The starting design was a 94-residue minibinder that lay along a strand of its target, the type II secretory pathway component PulF, with a helix resting on the hydrophobic patch alongside. All structures here were modelled, and every effect on binding is a prediction drawn from them, with nothing measured.

Target: MTDDHHPDDDAPAKPEKAKRPQQVYTLVIEVGRKAGDGLPDKATGAALMCYASGVDEAEAVRETVALLKAADLAPLDVSGYGTLEERLAEGDEIDADERALMDRALAENSVVVAQMTPFYD

Starting design: GIYTYDIKGKKLEIEVEKAKIEKDKKGNEVYVAYFRVTEGDNYFDVVAKRLKNGDEFSFLPVVILPKALAILVALQDEIQEKVEEIFEEIFKNN

Co-folded model of the target and the binder:
């Protein structure tokens, strides 16, 4: 029985609501300024490159926003760039270091912040 | 090696976890080093790179924890400066 026939004869016997595979989402979060955020004094905000594990993009975004708020940042905008597979399909080049960060976010079921770029303007 | 700094009242440890020389797609040698920056129980990792014959230093922090993110946000420039100094010392004799 090499193909494991445990999609039951009631296929799928029940949807596995908590068992959808996690995927890693690439997100860029723009933060503004608020008291105590720790950003450089002259910065008007920052962009943060994030890799976030989630069963869908909404969960990945929610977890990322929660992490940023826990760090006293003020998230203003989210740009979603999709999953690893979607980025590859769009022709994005993902080098080994970026891929390792995405793999780490997925393996730890977490959010990885890979780059913070302050805005001055 | 582990390097200890007091930066703006925070005691930071910067540990060199691994250093290596890689080749890019064109066959150019790339210096690569992996660091862990620790403050108390909080940490983040850094991947640092520079082409052997180049002058652009790449600093890529990897942050998972909220308190570690606060450290990066507050001290990124100071930490990058120290990481770059250690990086250049590691590869000085290649």
């Amino acid at each position: 029985m090499t193909d494991d026939h445990h999609p039951d004869d009631d296929a799928p016997a029940k949807p596995e609501k908590a068992k959808r595979p996690q995927q890693v989402y690439t997100l860029v979060i723009e933060v503004g300024r608020k008291a105590g955020d720790g950003l450089p004094d002259k910065a008007t905000g920052a962009a943060l490159m994030c890799y976030a594990s989630g069963v869908d993009e909404a969960e990945a975004v929610r977890e990322t926003v929660a992490l940023l708020k826990a760090a006293d940042l003020a998230p203003l905008d989210v740009s979603g760039y999709g999953t690893l597979e979607e980025r590859l399909a769009e022709g994005d080049e993902i080098d080994a270091d970026e891929r390792a960060l995405m793999d780490r976010a997925l393996a730890e079921n977490s959010v990885v912040v890979a780059q913070m770029t302050p805005f001055y303007d | 090696g582990i390097y200890t700094y007091d930066i703006k009242g925070k005691k930071l440890e910067i540990e060199v976890e691994k250093a290596k020389i890689e080749k890019d797609k064109k066959g150019n040698e790339v210096y690569v080093a992996y660091f862990r920056v620790t403050e108390g129980d909080n940490y983040f990792d850094v991947v640092a790179k520079r082409l052997k014959n180049g002058d652009e230093f790449s600093f890529l922090p990897v942050v998972i924890l909220p308190k570690a993110l606060a450290i990066l946000v507050a001290l990124q420039d100071e930490i990058q400066e120290k990481v770059e100094e250690i990086f250049e010392e590691i590869f000085k004799n290649n």

The binder's fifth strand paired with the target through a backbone hydrogen bond from V63 to target V113, while binder L60, P61, V62 and I64 covered target L101, R104, V112 and A114. From the helix, P66 met target L67 and A70, L69 met target L48, A71 and V113, and V73 met target G38, L39 and L73. Binder Q76 hydrogen-bonded to the backbone of target M116. Binder D45 and K49 formed salt bridges with target R104 and D97, respectively.

## Mutant 1: positions 60 and 69

With L to H at position 60 and L to K at position 69, computed binding went down sharply. Binder L60 had rested on target L101 and A114, and binder L69 on the hydrophobic patch. The mutant could not be placed reliably. Burying polar groups probably cost too much, though the blame cannot be assigned to either mutation.

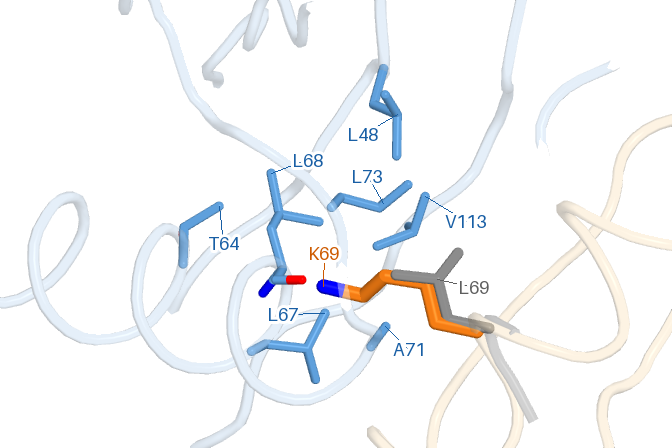
L to K at position 69, laid onto the earlier pose, with the old side chain gray, the new one orange and target residues, including L48, A71 and V113, blue. In every panel, a dashed line is a polar contact in that particular model; a bond that most other predictions lack is treated as absent in the text.

## Mutant 2: position 62

V to A at position 62 gave much higher predicted affinity. Valine had pressed against target L101 and V112, whereas alanine only grazed them, and binder Q76 now also leaned on target M116. A smaller side chain may have let the strand settle more comfortably. This became the best design so far.

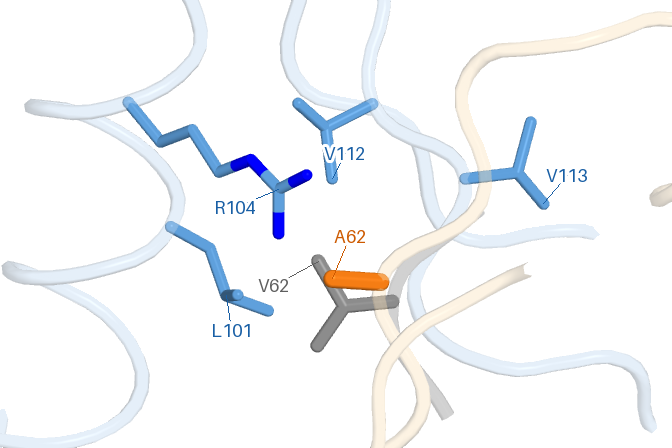
V to A at position 62, beside target L101, R104, V112 and V113.

## Mutant 3: position 76

Q to M at position 76 was expected to reduce affinity greatly. Methionine still reached from the helix to target M116 but lost the hydrogen bond to its backbone, suggesting that the glutamine amide supplied something packing could not replace.

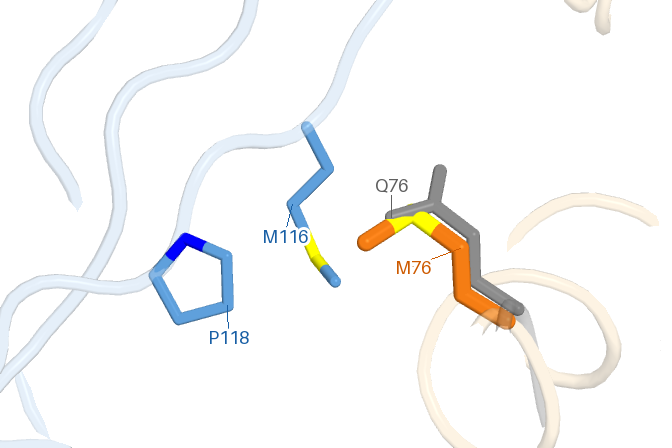
Q to M at position 76, near target M116 and P118.

## Mutant 4: positions 69 and 72

L to H at position 69, together with L to Y at position 72, made the modelled interaction far weaker. Binder L69 had been well embedded in the patch, while L72 only brushed target M116. No dependable binding arrangement emerged. A polar ring at 69 is a plausible cause, but the tyrosine may have contributed.

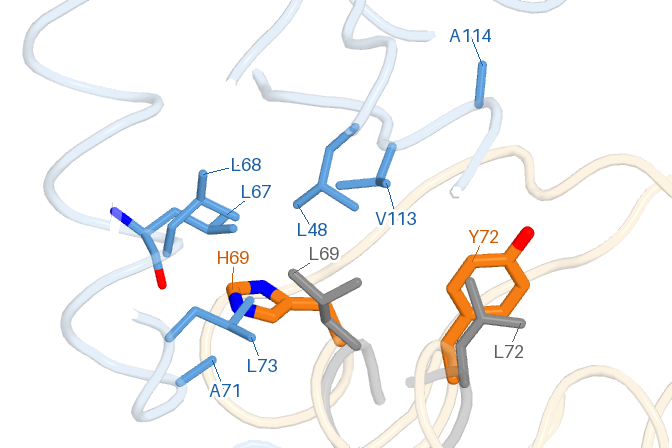
L to H at position 69 and L to Y at position 72, with target L48, A71, L73 and V113.

## Mutant 5: position 64

I to E at position 64 was expected to enhance affinity. In the loop after the fifth strand, isoleucine had lain against target R104 and V112. Glutamate kept the V112 contact, formed a salt bridge with R104 and hydrogen-bonded to target S110, apparently outweighing the like charge of nearby target E108. Binder L69 also reached target L68. The mutation was carried forward with A62.

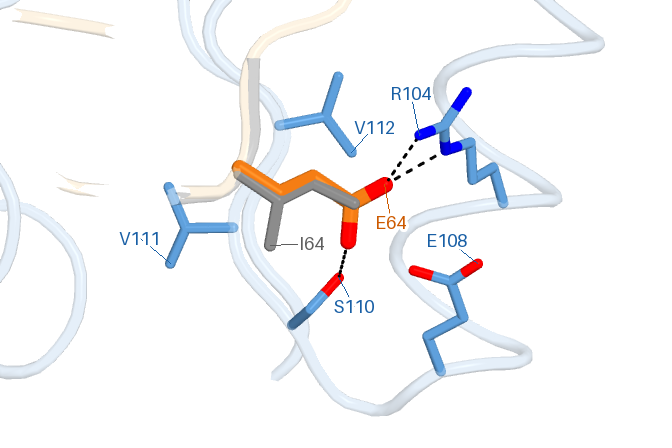
I to E at position 64, among target R104, E108, S110 and V112.

## Mutant 6: position 66

After P to K at position 66, predicted affinity was much lower. Lysine touched target L67 and A70, as proline had. Despite gains elsewhere, including a salt bridge from binder K49 to target D95, binder E64 lost target S110 and binder L69 lost target L48 and L68. A flexible, charged residue may have unsettled the helix on the patch.

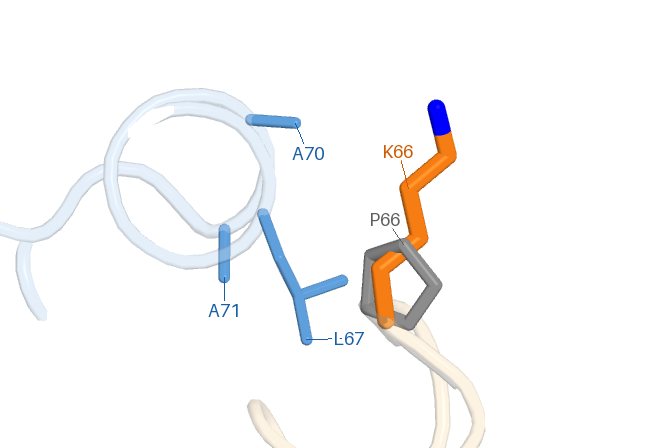
P to K at position 66, against target L67, A70 and A71.

## Mutant 7: position 60

L to G at position 60 sent computed binding steeply down. Leucine had covered target D97 and L101; glycine held no lasting contact. The binder shifted, giving up contacts with target S110, L68 and M116, so the leucine probably helped anchor the whole arrangement.

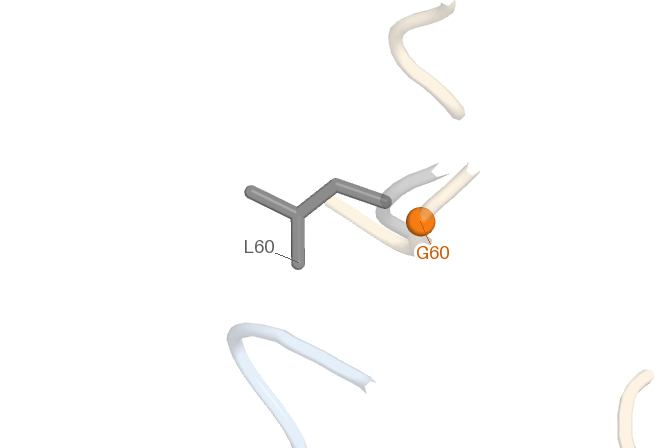
L to G at position 60, with the old binder laid onto the new pose.

## Mutant 8: position 76

Q to L at position 76 was expected to hurt badly. Glutamine had both touched target M116 and bonded to its backbone, and without it the complex had no convincing geometry. Like methionine, leucine lacks an amide, which again pointed to that hydrogen bond.

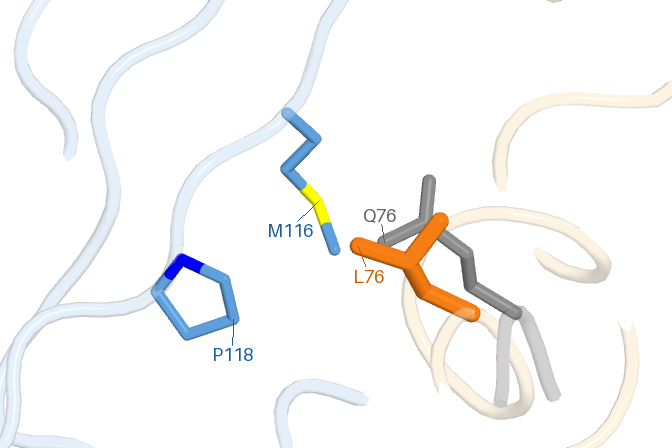
Q to L at position 76, near target M116 and P118.

## Mutant 9: position 73

The modelled interaction got much weaker with V to L at position 73. Leucine retained target L39 and L73 but lost M116, and contacts from other binder residues to target S110, A70 and L48 disappeared. The longer side chain may have pushed the helix out of its seat.

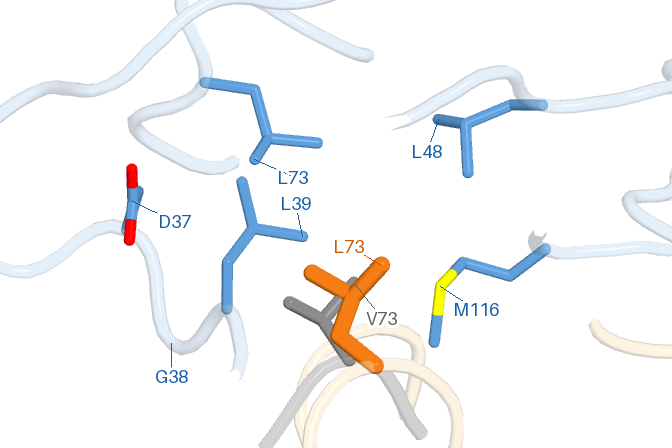
V to L at position 73, facing target L39, L73 and M116.

## Mutant 10: position 45

D to Y at position 45 lowered predicted affinity. On the fourth strand, the salt bridge to target R104 gave way to a glancing contact. Losing the charge may have contributed, although that alone does not show the bridge to be essential.

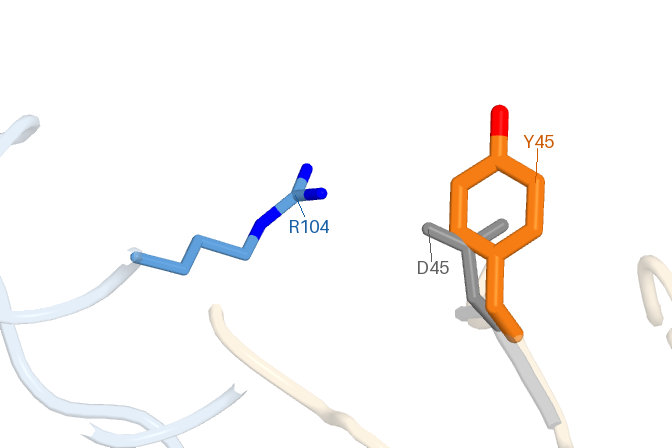
D to Y at position 45, beside target R104.

## Mutant 11: position 69

With L to Y at position 69, computed binding fell a long way. Leucine had nestled among target L48, L68, A71, L73 and V113, and the mutant found no trustworthy placement. The pocket seemed ill suited to a large ring with a polar tip.

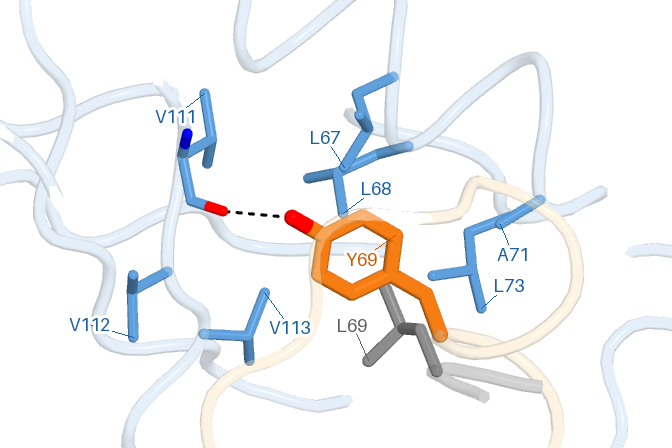
L to Y at position 69, with target L68, A71, L73 and V113.

## Mutant 12: position 69

L to W at position 69 was expected to reduce affinity substantially. Tryptophan kept most of the pocket contacts, trading target L68 for M116. Binder Y34 gained target D97, but binder E64 left target S110 and V112, and P66 left target A70. The extra bulk was probably accommodated at the neighbours' expense.

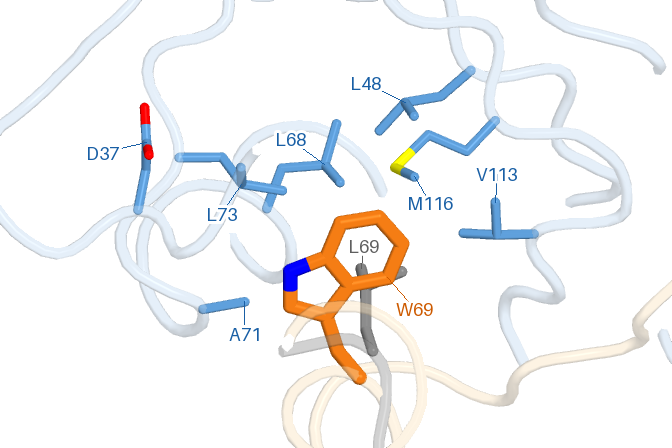
L to W at position 69, among target L48, A71, L73, V113 and M116.

## Mutant 13: position 64

E to G at position 64 weakened the modelled interaction. Glycine merely skimmed target L67, R104 and V111, with the salt bridge, the S110 hydrogen bond and the V112 packing all gone. This supported the idea that glutamate contributed through its own contacts, beyond simply removing isoleucine.

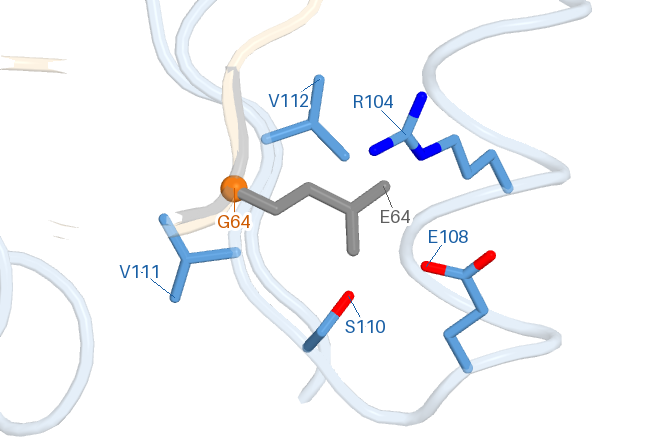
E to G at position 64, near target R104, S110 and V112.

## Mutant 14: positions 47 and 61

With V to T at position 47 and P to Y at position 61, computed binding went up. Binder residue 47 hardly met target D97 in either form. Y61 lay on target A114, as proline had, and added a backbone hydrogen bond to it. Proline has no backbone NH, so replacing it plausibly extended the strand pairing. Binder Y34 also gained a hydrogen bond to target D97. Neither mutation was tested alone, and both passed into the best design so far.

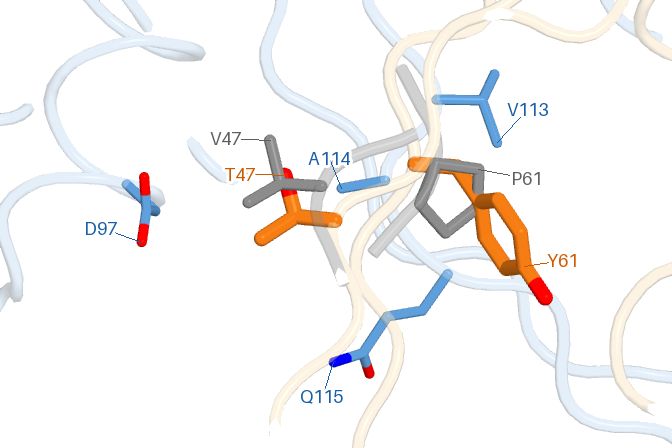
P to Y at position 61 and V to T at position 47, with target D97, V113, A114 and Q115.

## Mutant 15: positions 19 and 74

A to V at position 19 and A to L at position 74 left predicted affinity about the same. Binder residue 19 had no stable target contact either way, and L74 only firmed up a light touch on target G38. Neither was kept.

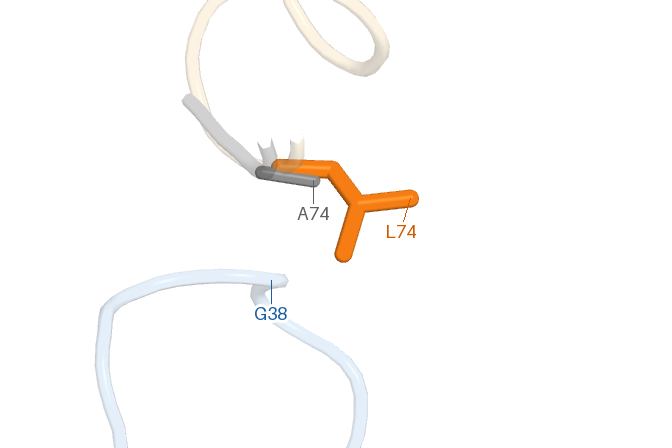
A to L at position 74, beside target G38.

## Mutant 16: positions 45 and 49

D to W at position 45 with K to N at position 49 was expected neither to help nor to hurt. The salt bridges to target R104, D95 and D97 vanished. Tryptophan lay against R104, however, and binder R36 no longer sat close to that like charge. These changes may have compensated in a way tyrosine at 45 had not. The pair was not retained.

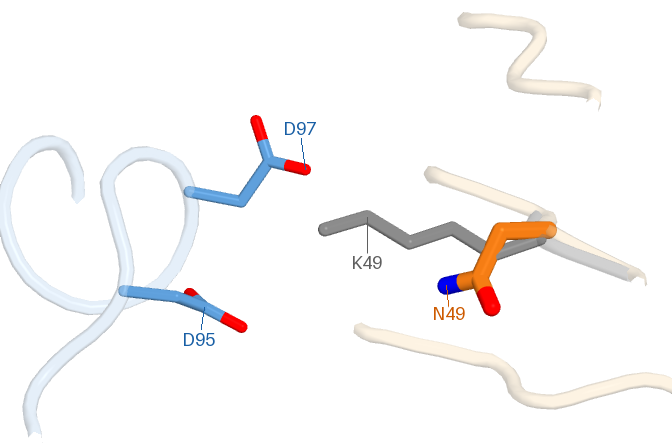
K to N at position 49, near target D95 and D97.

## Mutant 17: position 66

P to F at position 66 left computed binding essentially unchanged, and proline stayed. The contacts moved from target L67 and A70 to A70 and A71. Set beside the lysine result, this suggested that nonpolar character mattered more here than shape.

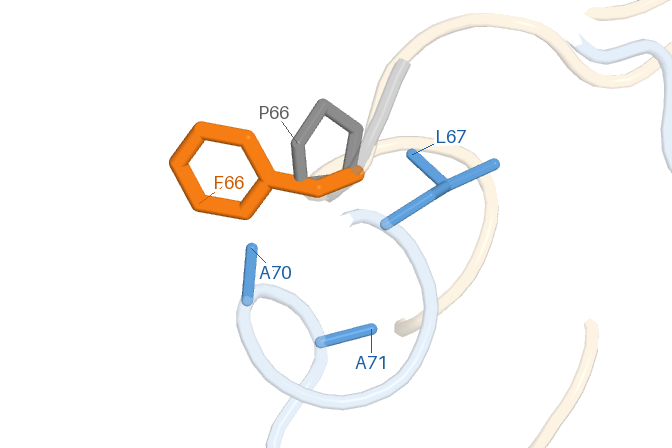
P to F at position 66, against target L67, A70 and A71.

## Mutant 18: position 59

After F to E at position 59, the modelled interaction was about as strong as before. Both side chains only grazed target Q115 from the fifth strand, which probably explains the indifference. The mutation was not adopted.

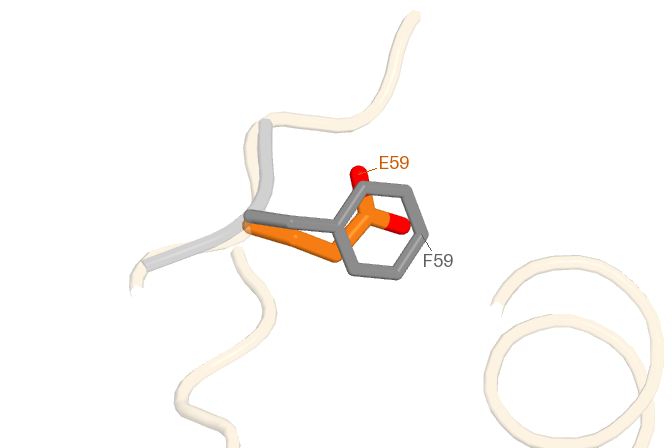
F to E at position 59 of the binder.

## The overall best design

The best design was mutant 14, with far higher predicted affinity than the start and a confidently modelled interface. It carried V to T at position 47, P to Y at position 61, V to A at position 62 and I to E at position 64.

Final design: GIYTYDIKGKKLEIEVEKAKIEKDKKGNEVYVAYFRVTEGDNYFDVTAKRLKNGDEFSFLYAVELPKALAILVALQDEIQEKVEEIFEEIFKNN

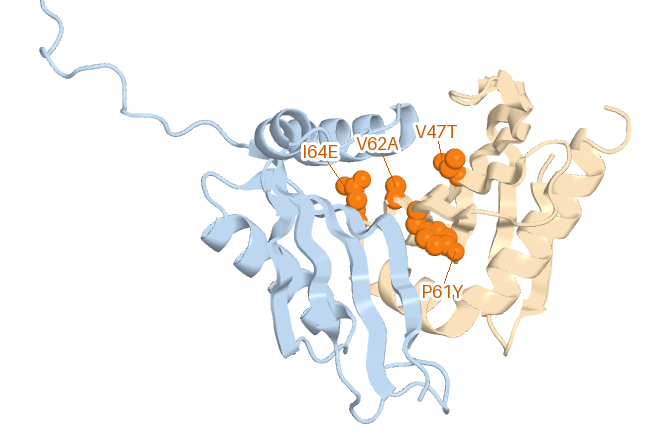
The final complex, with the target pale blue, the binder pale orange and side chains that differ from the start as orange spheres.

The predictions favored a binder strand paired with the backbone of target V113 and A114, with leucine at 60, a small side chain at 62 and, tentatively, a residue other than proline at 61. They favored glutamate at 64, facing target R104 and S110. On the binder helix they preferred a nonpolar residue at 66, leucine at 69, compact valine at 73 and glutamine at 76 for the backbone of target M116. Binder positions 19, 59 and 74 tolerated the changes tried, and the salt bridges from 45 and 49 were replaceable in one combination. The choices to avoid were tyrosine at 45, glycine at 60 or 64, lysine at 66, large aromatics and probably polar residues at 69, a longer side chain at 73, and nonpolar replacements at 76.